# Reading the interface between a minibinder and a thioredoxin family protein

Our target was a thioredoxin family protein from Brachyspira, or possibly one domain of it: MITFKTIDDNEMKYIIENKEVSSNVKNVSENVLAVFTQDWCGDWRGLKRELNANEQNSDVDLTVFICIYNESDLYEEFMSFKEKEWKNDLIPYLRYYKNGNFIKDTNHLPFQRIMNVFQQ

Our starting design was a helical minibinder of 78 residues: MSEEERERRIKAAREKLDALFDEYGFSEEERELIYRELVPEDDPEDLEVMVEAGKSKKQAKFMVRQMKRIIELHKKKQ

A model of the two together, with the target as the first chain:
Amino acid sequence: MITFKTIDDNEMKYIIENKEVSSNVKNVSENVLAVFTQDWCGDWRGLKRELNANEQNSDVDLTVFICIYNESDLYEEFMSFKEKEWKNDLIPYLRYYKNGNFIKDTNHLPFQRIMNVFQQ
Amino acid sequence: MSEEERERRIKAAREKLDALFDEYGFSEEERELIYRELVPEDDPEDLEVMVEAGKSKKQAKFMVRQMKRIIELHKKKQ
């Protein structure tokens, strides 16, 4: 089962200050995917459709946190943080957490490749 | 949605994006690659959100940078 949640401005501020998502994100479930993207991103839009299509029947129970940061007043500040601190200037940007631990990050991957990360 | 409406929306959105591509100097080959990579289903909504992002100077600059990176990555796979 896939559960969708939102990264809000307070969490974005926490990330910028602490260089990592809060425990409310990474510890919410066994498997967590945090997505950092912009609303126009075709790769993200395609991935969201795949996630929706597998919401009830996924091989992995997964919580997906979505950060569409160009919709926020923090847009420029978060973009600068992501590029300078997370060293990533592409979208979507995916961060993978298992049992509260960061395990890897990627840019766009097809849905099954993302599931495979959590099945290791 | 009718096929006529779908085609009309796609044509209108591409015309607006082509104006953006003209401003930033994308070749016809580069534009075709961008459309294929970012709008593989040729969904008019996907084109329309890109048009909307292009109305903001800051968002347009980021979107163009992402597009140039996609083009570079594609060339490296050749």
């Amino acid at each position: 089962m896939i559960t969708f949640k939102t990264i809000d401005d307070n969490e974005m501020k926490y990330i910028i200050e602490n260089k990592e998502v809060s425990s409310n994100v990474k510890n919410v479930s066994e498997n967590v995917l945090a997505v950092f993207t912009q609303d126009w991103c075709g790769d993200w839009r395609g991935l969201k459709r795949e996630l929706n299509a597998n919401e009830q029947n996924s091989d992995v129970d997964l919580t997906v946190f979505i950060c569409i940061y160009n919709e926020s007043d923090l847009y420029e500040e978060f973009m600068s943080f992501k590029e300078k601190e997370w060293k990533n200037d592409l979208i979507p940007y995916l961060r993978y957490y298992k049992n509260g631990n960061f395990i890897k990050d990627t840019n766009h991957l097809p849905f099954q490749r993302i599931m495979n990360v959590f099945q290791q | 949605m009718s096929e006529e409406e779908r085609e009309r929306r796609i044509k209108a959105a591409r015309e607006k994006l082509d104006a953006l591509f003209d401003e930033y100097g994308f070749s016809e080959e580069e534009r075709e690659l961008i459309y294929r990579e970012l709008v593989p289903e040729d969904d008019p909504e996907d084109l329309e959100v890109m048009v909307e992002a292009g109305k903001s100077k800051k968002q347009a600059k980021f979107m163009v940078r992402q597009m140039k990176r996609i083009i570079e990555l594609h060339k490296k796979k050749q």

The site centred on the target's W40, against which the binder laid V49 and A53 from helix 3, and F62, M63 and Q66 from helix 4. On one flank, the target's R45 and R49 paired with acidic binder residues. On the other, its E76, E83 and D89 paired with basic ones, near the hydrophobic side chains of its L90 and I91.

Keep in mind that nothing here was measured: every structure, and the effect of every replacement, came from computation.

## Around the target's W40 and G42

The first step was A53→F, in helix 3, where the alanine rested against the target's W40. It greatly weakened predicted binding to the target. No reliable pose emerged, so we had no new contacts to inspect, but a broad, rigid ring may have been hard to fit beside the tryptophan. The starting design stayed.

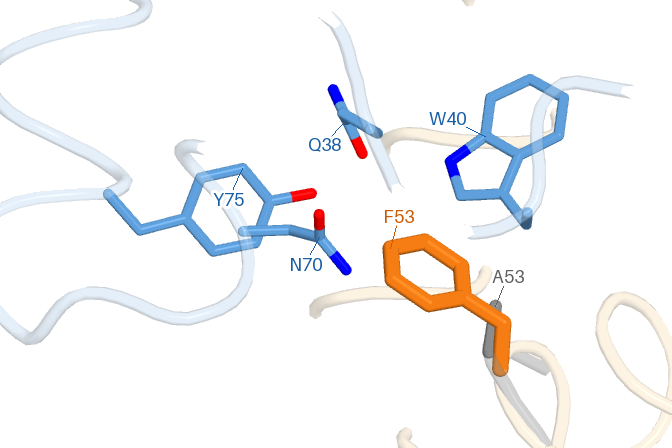
A53→F beside the target's Q38, W40, N70 and Y75, with the old side chain in gray, the new one in orange and target residues in blue. The close-ups each come from a single predicted structure, whose polar contacts are dashed; the text goes by what most predictions agree on, which may be fewer bonds.

Next came L38→S, in helix 2, where the leucine only grazed the target's G42. This yielded a binder predicted to grip more firmly than the starting design, and it became the best design so far. The serine also just brushed G42, so the contacts did not explain the gain. Perhaps a small polar residue suited this rim better than a hydrophobic one with little to lean on.

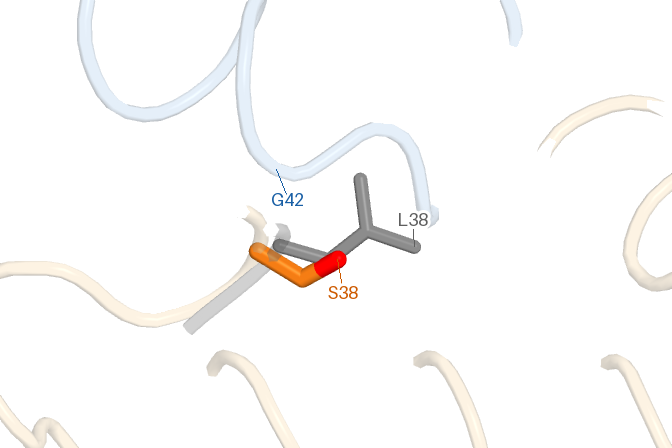
L38→S next to the target's G42.

With S38 carried forward, the next step was M50→Y, at a helix 3 methionine that scarcely reached the target's W40. It was worth a look because it impaired predicted binding. The tyrosine did settle against W40, but the binder's D46 stopped packing against the target's R45. Making room for the ring may have cost more than it returned, and methionine stayed.

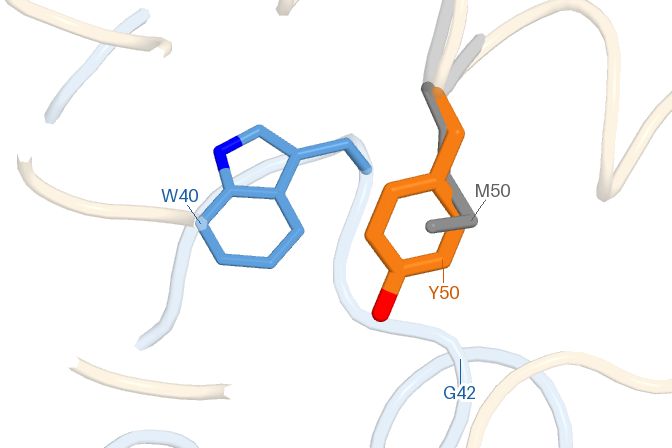
M50→Y with the target's W40 and G42.

## The charged flanks

K58→N replaced a helix 4 lysine that lay against the target's E76 and formed a salt bridge with it. Modelled binding deteriorated versus the best design so far. The asparagine offered E76 a hydrogen bond, while the binder's D43 and E45 lost their salt bridges to the target's R49 and R45, respectively. Removing the charge probably loosened both flanks, and lysine was retained.

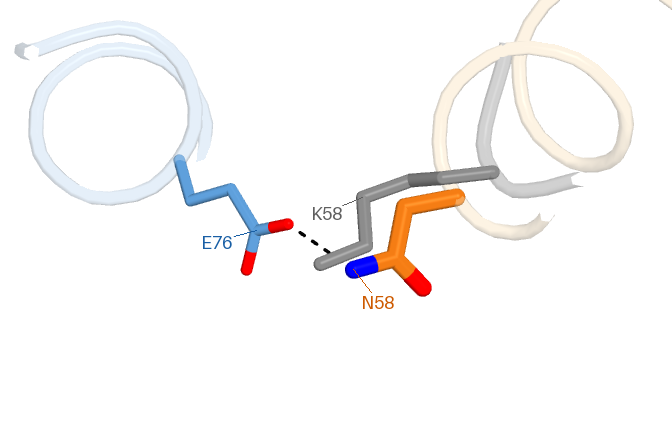
K58→N facing the target's E76.

Across the site, D46→Y replaced a helix 3 aspartate that leaned on the target's R45 and formed salt bridges with both R45 and R49. By the prediction, this binder might well bind less avidly, and it was set aside. The tyrosine hydrogen-bonded to the target's backbone at W40 and G42 and lay against W40, C41 and R45. But the aspartate's salt bridges were gone, as were those of the binder's D43 and E45. The added contact apparently could not substitute for charge pairing.

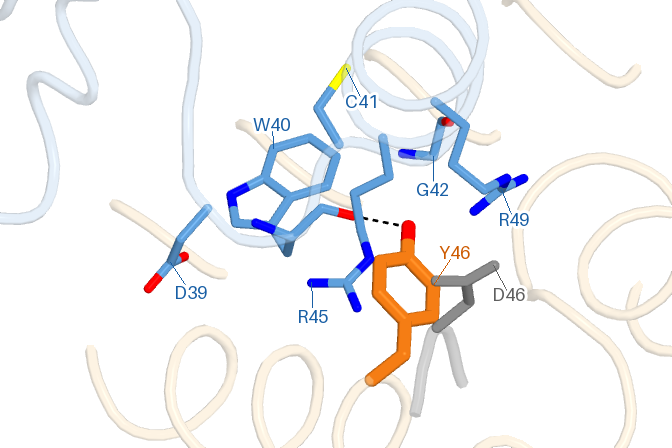
D46→Y among the target's W40, C41, G42, R45 and R49.

## Helix 4 and the target's backbone

In helix 4, Q66→S shortened a glutamine that touched the target's W40 and hydrogen-bonded to the backbone of its I91. The model suggested that this left affinity far lower than before. It could not place the binder with confidence, and a likely reason was that serine was too short to reach those partners.

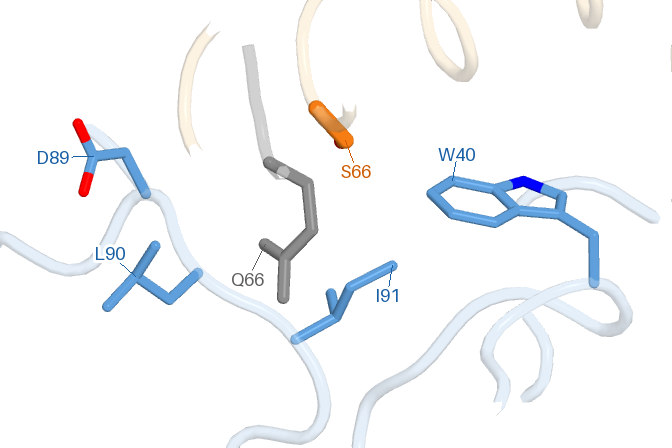
Q66→S with the target's W40, D89, L90 and I91.

Q66→M started from the same glutamine, with the same hold on the target's W40 and I91. It sharply weakened predicted binding. The methionine nestled against the target's W40, L90 and I91, but the backbone hydrogen bond was missing, and the binder's R65 lost its own to the backbone of the target's D89. Reach without a hydrogen-bonding tip seemed insufficient, and glutamine stayed.

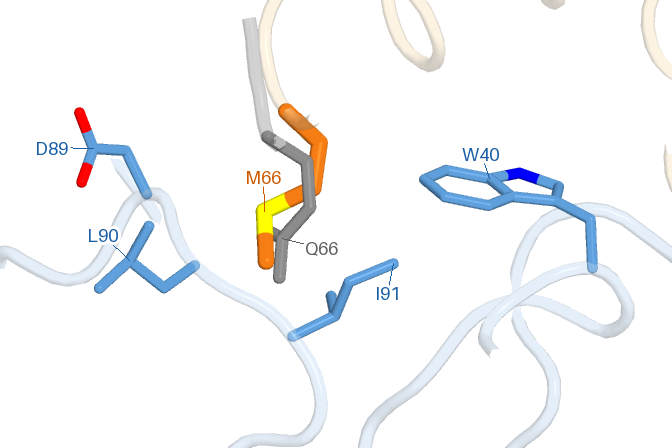
Q66→M beside the target's W40, D89, L90 and I91.

Then came a pair in helix 4, F62→R + V64→I. The phenylalanine sat against the target's Q38, W40, M79 and I91, while the valine had no lasting contact with the target. The pair yielded a binder expected to grip more firmly than the best design so far, and both replacements were carried forward.

The pose shifted. R62 hydrogen-bonded to the target's backbone at N70 and S72 and lay along its Y75, while I64 still made no consistent contact. The binder's S38 gained a backbone-to-backbone hydrogen bond with the target's G42, its M50 closed onto W40, and its Q59 bonded to the backbone of N70. In exchange, the binder's D43 lost its salt bridge, and its A53 and K58 eased away from the target's W40 and E76, respectively. Arginine is a good donor to backbone carbonyls, which may have favored the new seating, but neither replacement was tried alone, so the credit belonged to the pair.

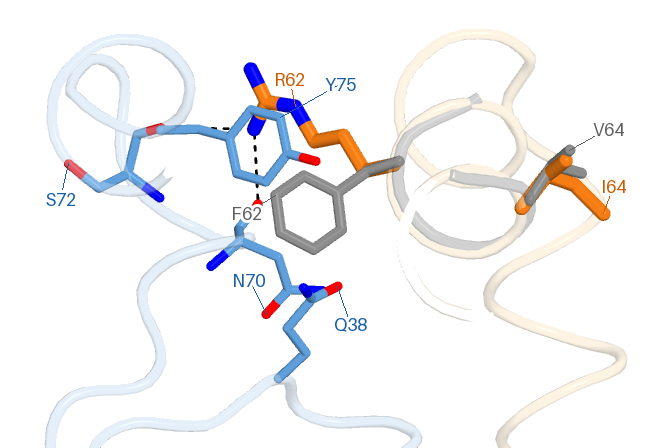
F62→R + V64→I, with the old binder laid onto the new pose, near the target's Q38, N70, S72 and Y75.

## Across W40, R45 and L90 of the target

In this new pose, M50→W replaced a methionine that now rested on the target's W40. The step deserved attention because it severely impaired predicted binding. No trustworthy pose was found. Taken with the earlier tyrosine, this suggested that position 50 accommodated a flexible chain better than a large ring, and methionine was kept.

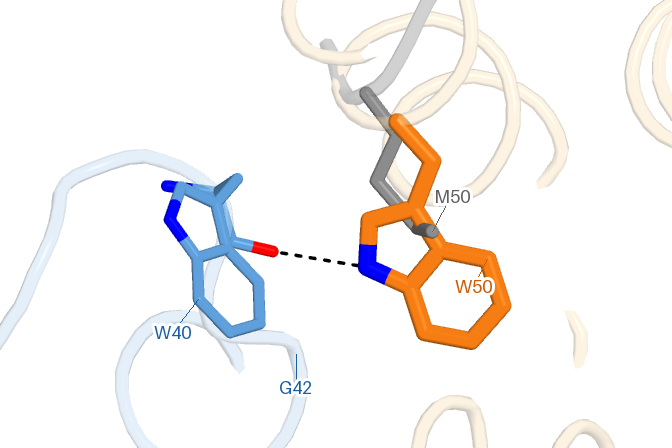
M50→W near the target's W40 and G42.

D46→T returned to the aspartate that paired with the target's R45 and R49. Computed binding deteriorated steeply versus the best design so far. Threonine still touched R45 and hydrogen-bonded to it, but the pose moved, and the binder lost its S38 bond to G42, its V49 packing against R45 and its M50 packing against W40. The negative charge had probably helped to position that whole side of the binder.

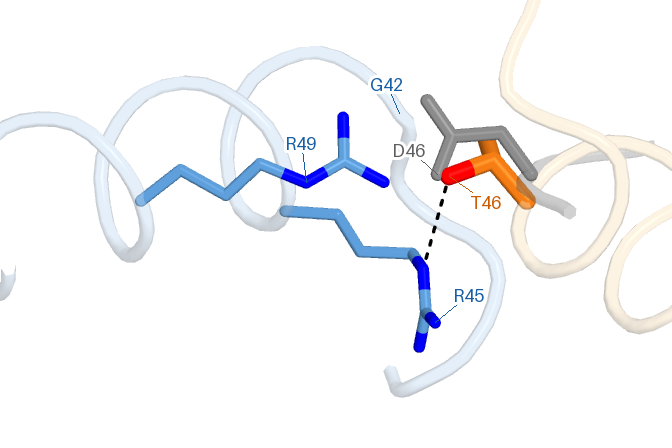
D46→T with the target's G42, R45 and R49.

Further along helix 4, I70→Y replaced an isoleucine in glancing contact with the target's L90. With it, the model indicated, the binder might well bind far less avidly. The tyrosine made no more of L90, while the binder's R65 came off the target's M79 and its Q66 lost a hydrogen bond to the target's Q38. The larger residue may have disturbed its neighbours, and isoleucine stayed.

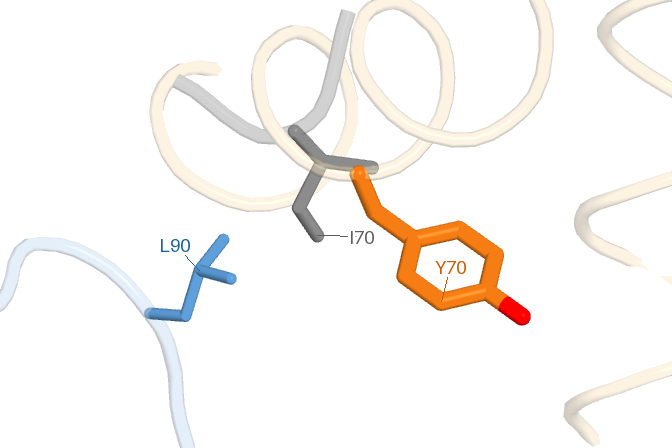
I70→Y next to the target's L90.

D46→A cut the aspartate facing the target's R45 and R49 back to a methyl group. The model put affinity far lower than before and gave no dependable pose. Aromatic, polar and small replacements had now all fared worse here, which pointed to the carboxylate as the feature that mattered. Aspartate remained.

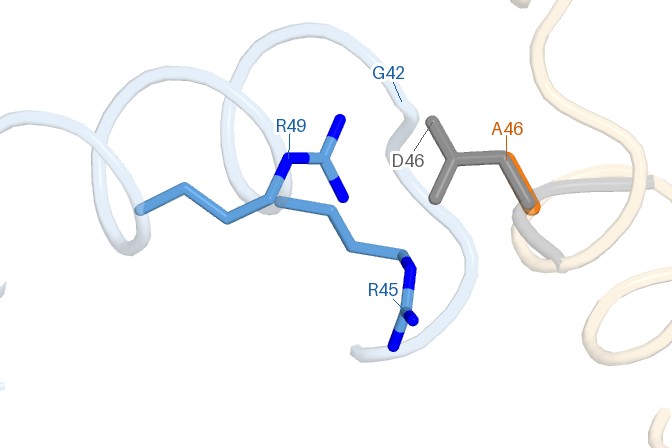
D46→A, laid onto the earlier design's pose, with the target's G42, R45 and R49.

A53→K revisited the helix 3 alanine, which since the shift in pose had only skimmed the target's W40. It strengthened predicted binding and joined the best design so far. The lysine lay against W40 and formed salt bridges with the target's D39 and E71, although the binder's V49 lost contact with R45. Unlike phenylalanine, lysine has a flexible hydrocarbon stem and a charged tip, which plausibly suited a tryptophan bordered by acids. The two were tried on different designs, though, so the comparison was imperfect.

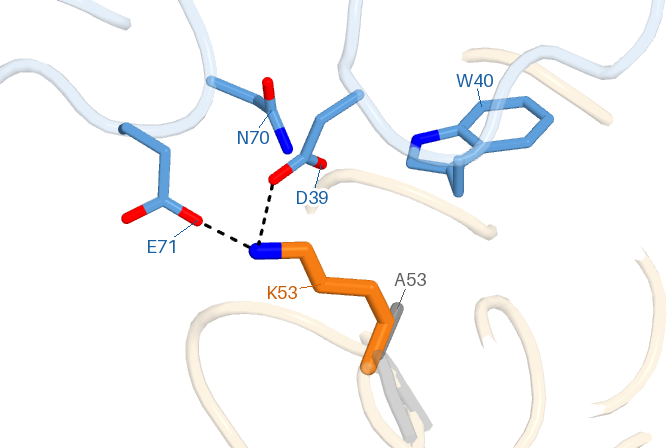
A53→K among the target's D39, W40, N70 and E71.

With K53 in place, I70→F again replaced the isoleucine at the fringe of the target's L90. It yielded a binder predicted to grip far less firmly than the best design so far. The ring reached the target's W40, but the binder's S38 lost its backbone bond to G42, and its R65 lost a salt bridge to E76. As with tyrosine, aromatic bulk here seemed to come at the expense of contacts elsewhere, and it was dropped.

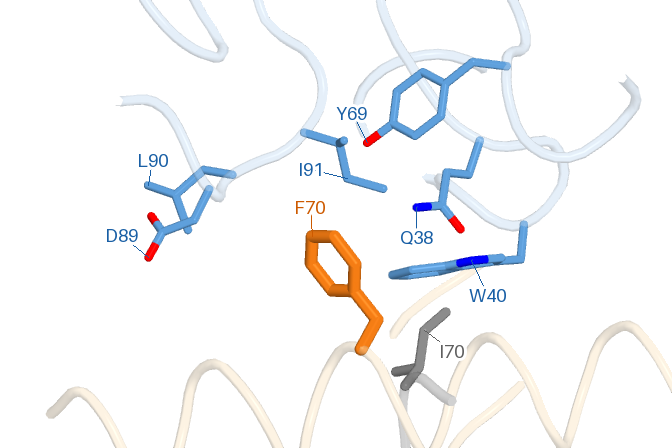
I70→F, with the old binder laid onto the new pose, near the target's Q38, W40, L90 and I91.

## The rim at the target's D43 and R49

In helix 2, E37→R reversed the charge of a glutamate that hardly met the target's D43. It was worth a look because it did not appreciably move predicted binding. The arginine formed a salt bridge with that aspartate, but the neighbouring S38 lost its backbone bond to the target's G42. Gain and loss may have cancelled, and glutamate stayed.

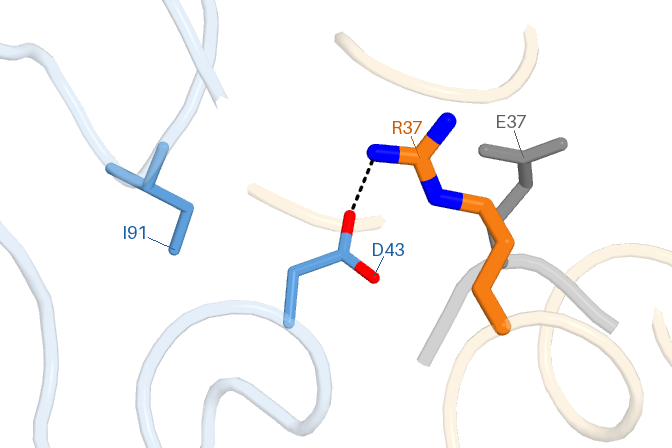
E37→R with the target's D43 and I91.

In the binder's loop after helix 2, E41→Y replaced a glutamate that formed a salt bridge with the target's R49. Modelled binding held about steady versus the best design so far. The tyrosine rested on the target's G46 and hydrogen-bonded to its H108, apparently a fair exchange for the salt bridge. It was not carried forward.

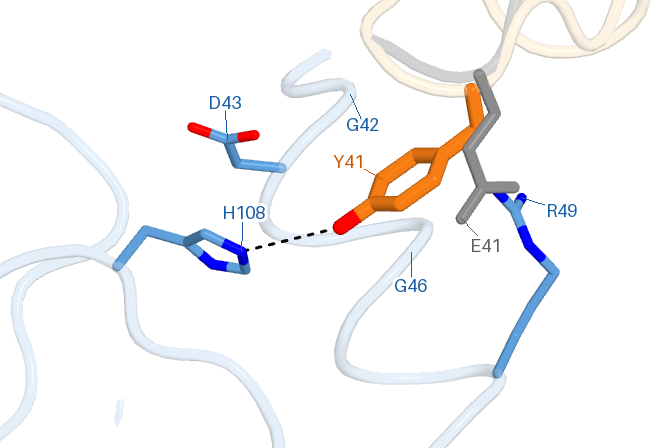
E41→Y near the target's G46, R49 and H108.

## Between the target's W40 and I91

Q66→Y replaced a glutamine that by now touched the target's Q38, W40 and I91, and hydrogen-bonded to Q38 and the backbone of D89. With tyrosine, the prediction went, the binder might well bind much as before. The ring lay against the target's W40, L90 and I91, with a hydrogen bond to the backbone of I91. Elsewhere, the binder's V49 and R62 gained contacts while its M67, R69 and L73 lost some. Tyrosine combined reach with hydrogen bonding, which may explain why it was tolerated when serine and methionine, in an earlier design, were not. Glutamine was kept.

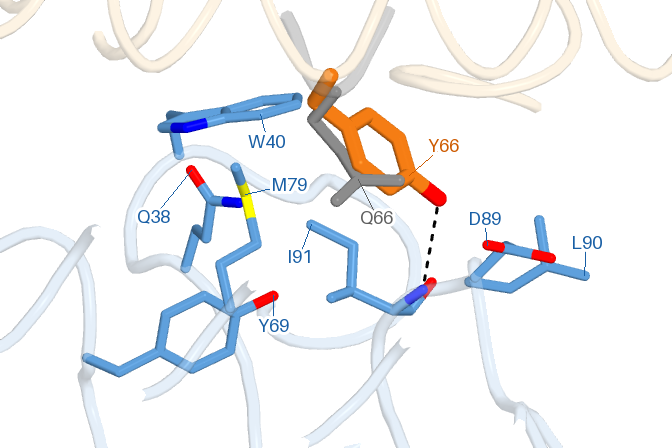
Q66→Y among the target's Q38, W40, D89, L90 and I91.

## The interface as a whole

The overall best design carried L38→S + A53→K + F62→R + V64→I. Its interface was modelled with confidence, and it was predicted to bind far better than the starting design.

Its sequence was: MSEEERERRIKAAREKLDALFDEYGFSEEERELIYRESVPEDDPEDLEVMVEKGKSKKQAKRMIRQMKRIIELHKKKQ

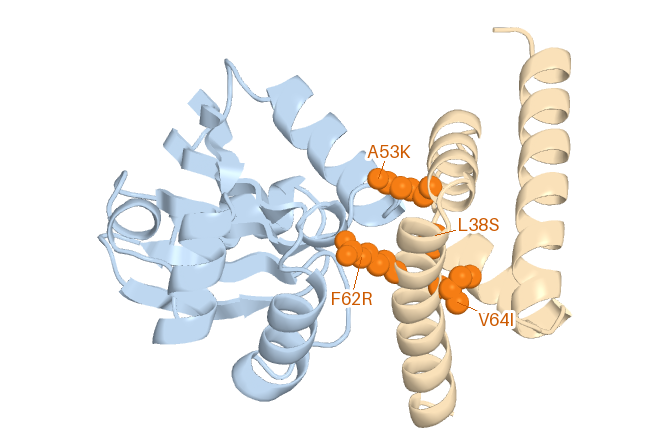
The whole final complex, with the target in pale blue, the binder in pale orange and the side chains that differ from the start as orange spheres.

So what did this target want? Around its W40, the predictions favored a cradle of mostly flexible, nonaromatic side chains from the binder's V49, M50, M63 and M67, with a lysine at 53 that also reached the target's D39 and E71. They favored complementary charge on the flanks, most clearly aspartate at binder position 46 against the target's R45 and R49. The binder's R65 and R69 served the acidic flank, though neither was varied.

The predictions also favored hydrogen bonds to the target's backbone. That meant a long side chain with a polar tip at binder position 66, and arginine at 62, at least alongside isoleucine at 64. At the rim, serine was preferred to leucine at 38, while 37 and 41 each tolerated a trade of contacts.

What they argued against was removing the charge at binder position 46 or, in the earlier pose, at 58, giving up reach or hydrogen bonding at 66, and placing aromatic rings at 50, 53 or 70. Even a new contact with the target's W40 did not help predicted binding when it came at the cost of the anchors around it.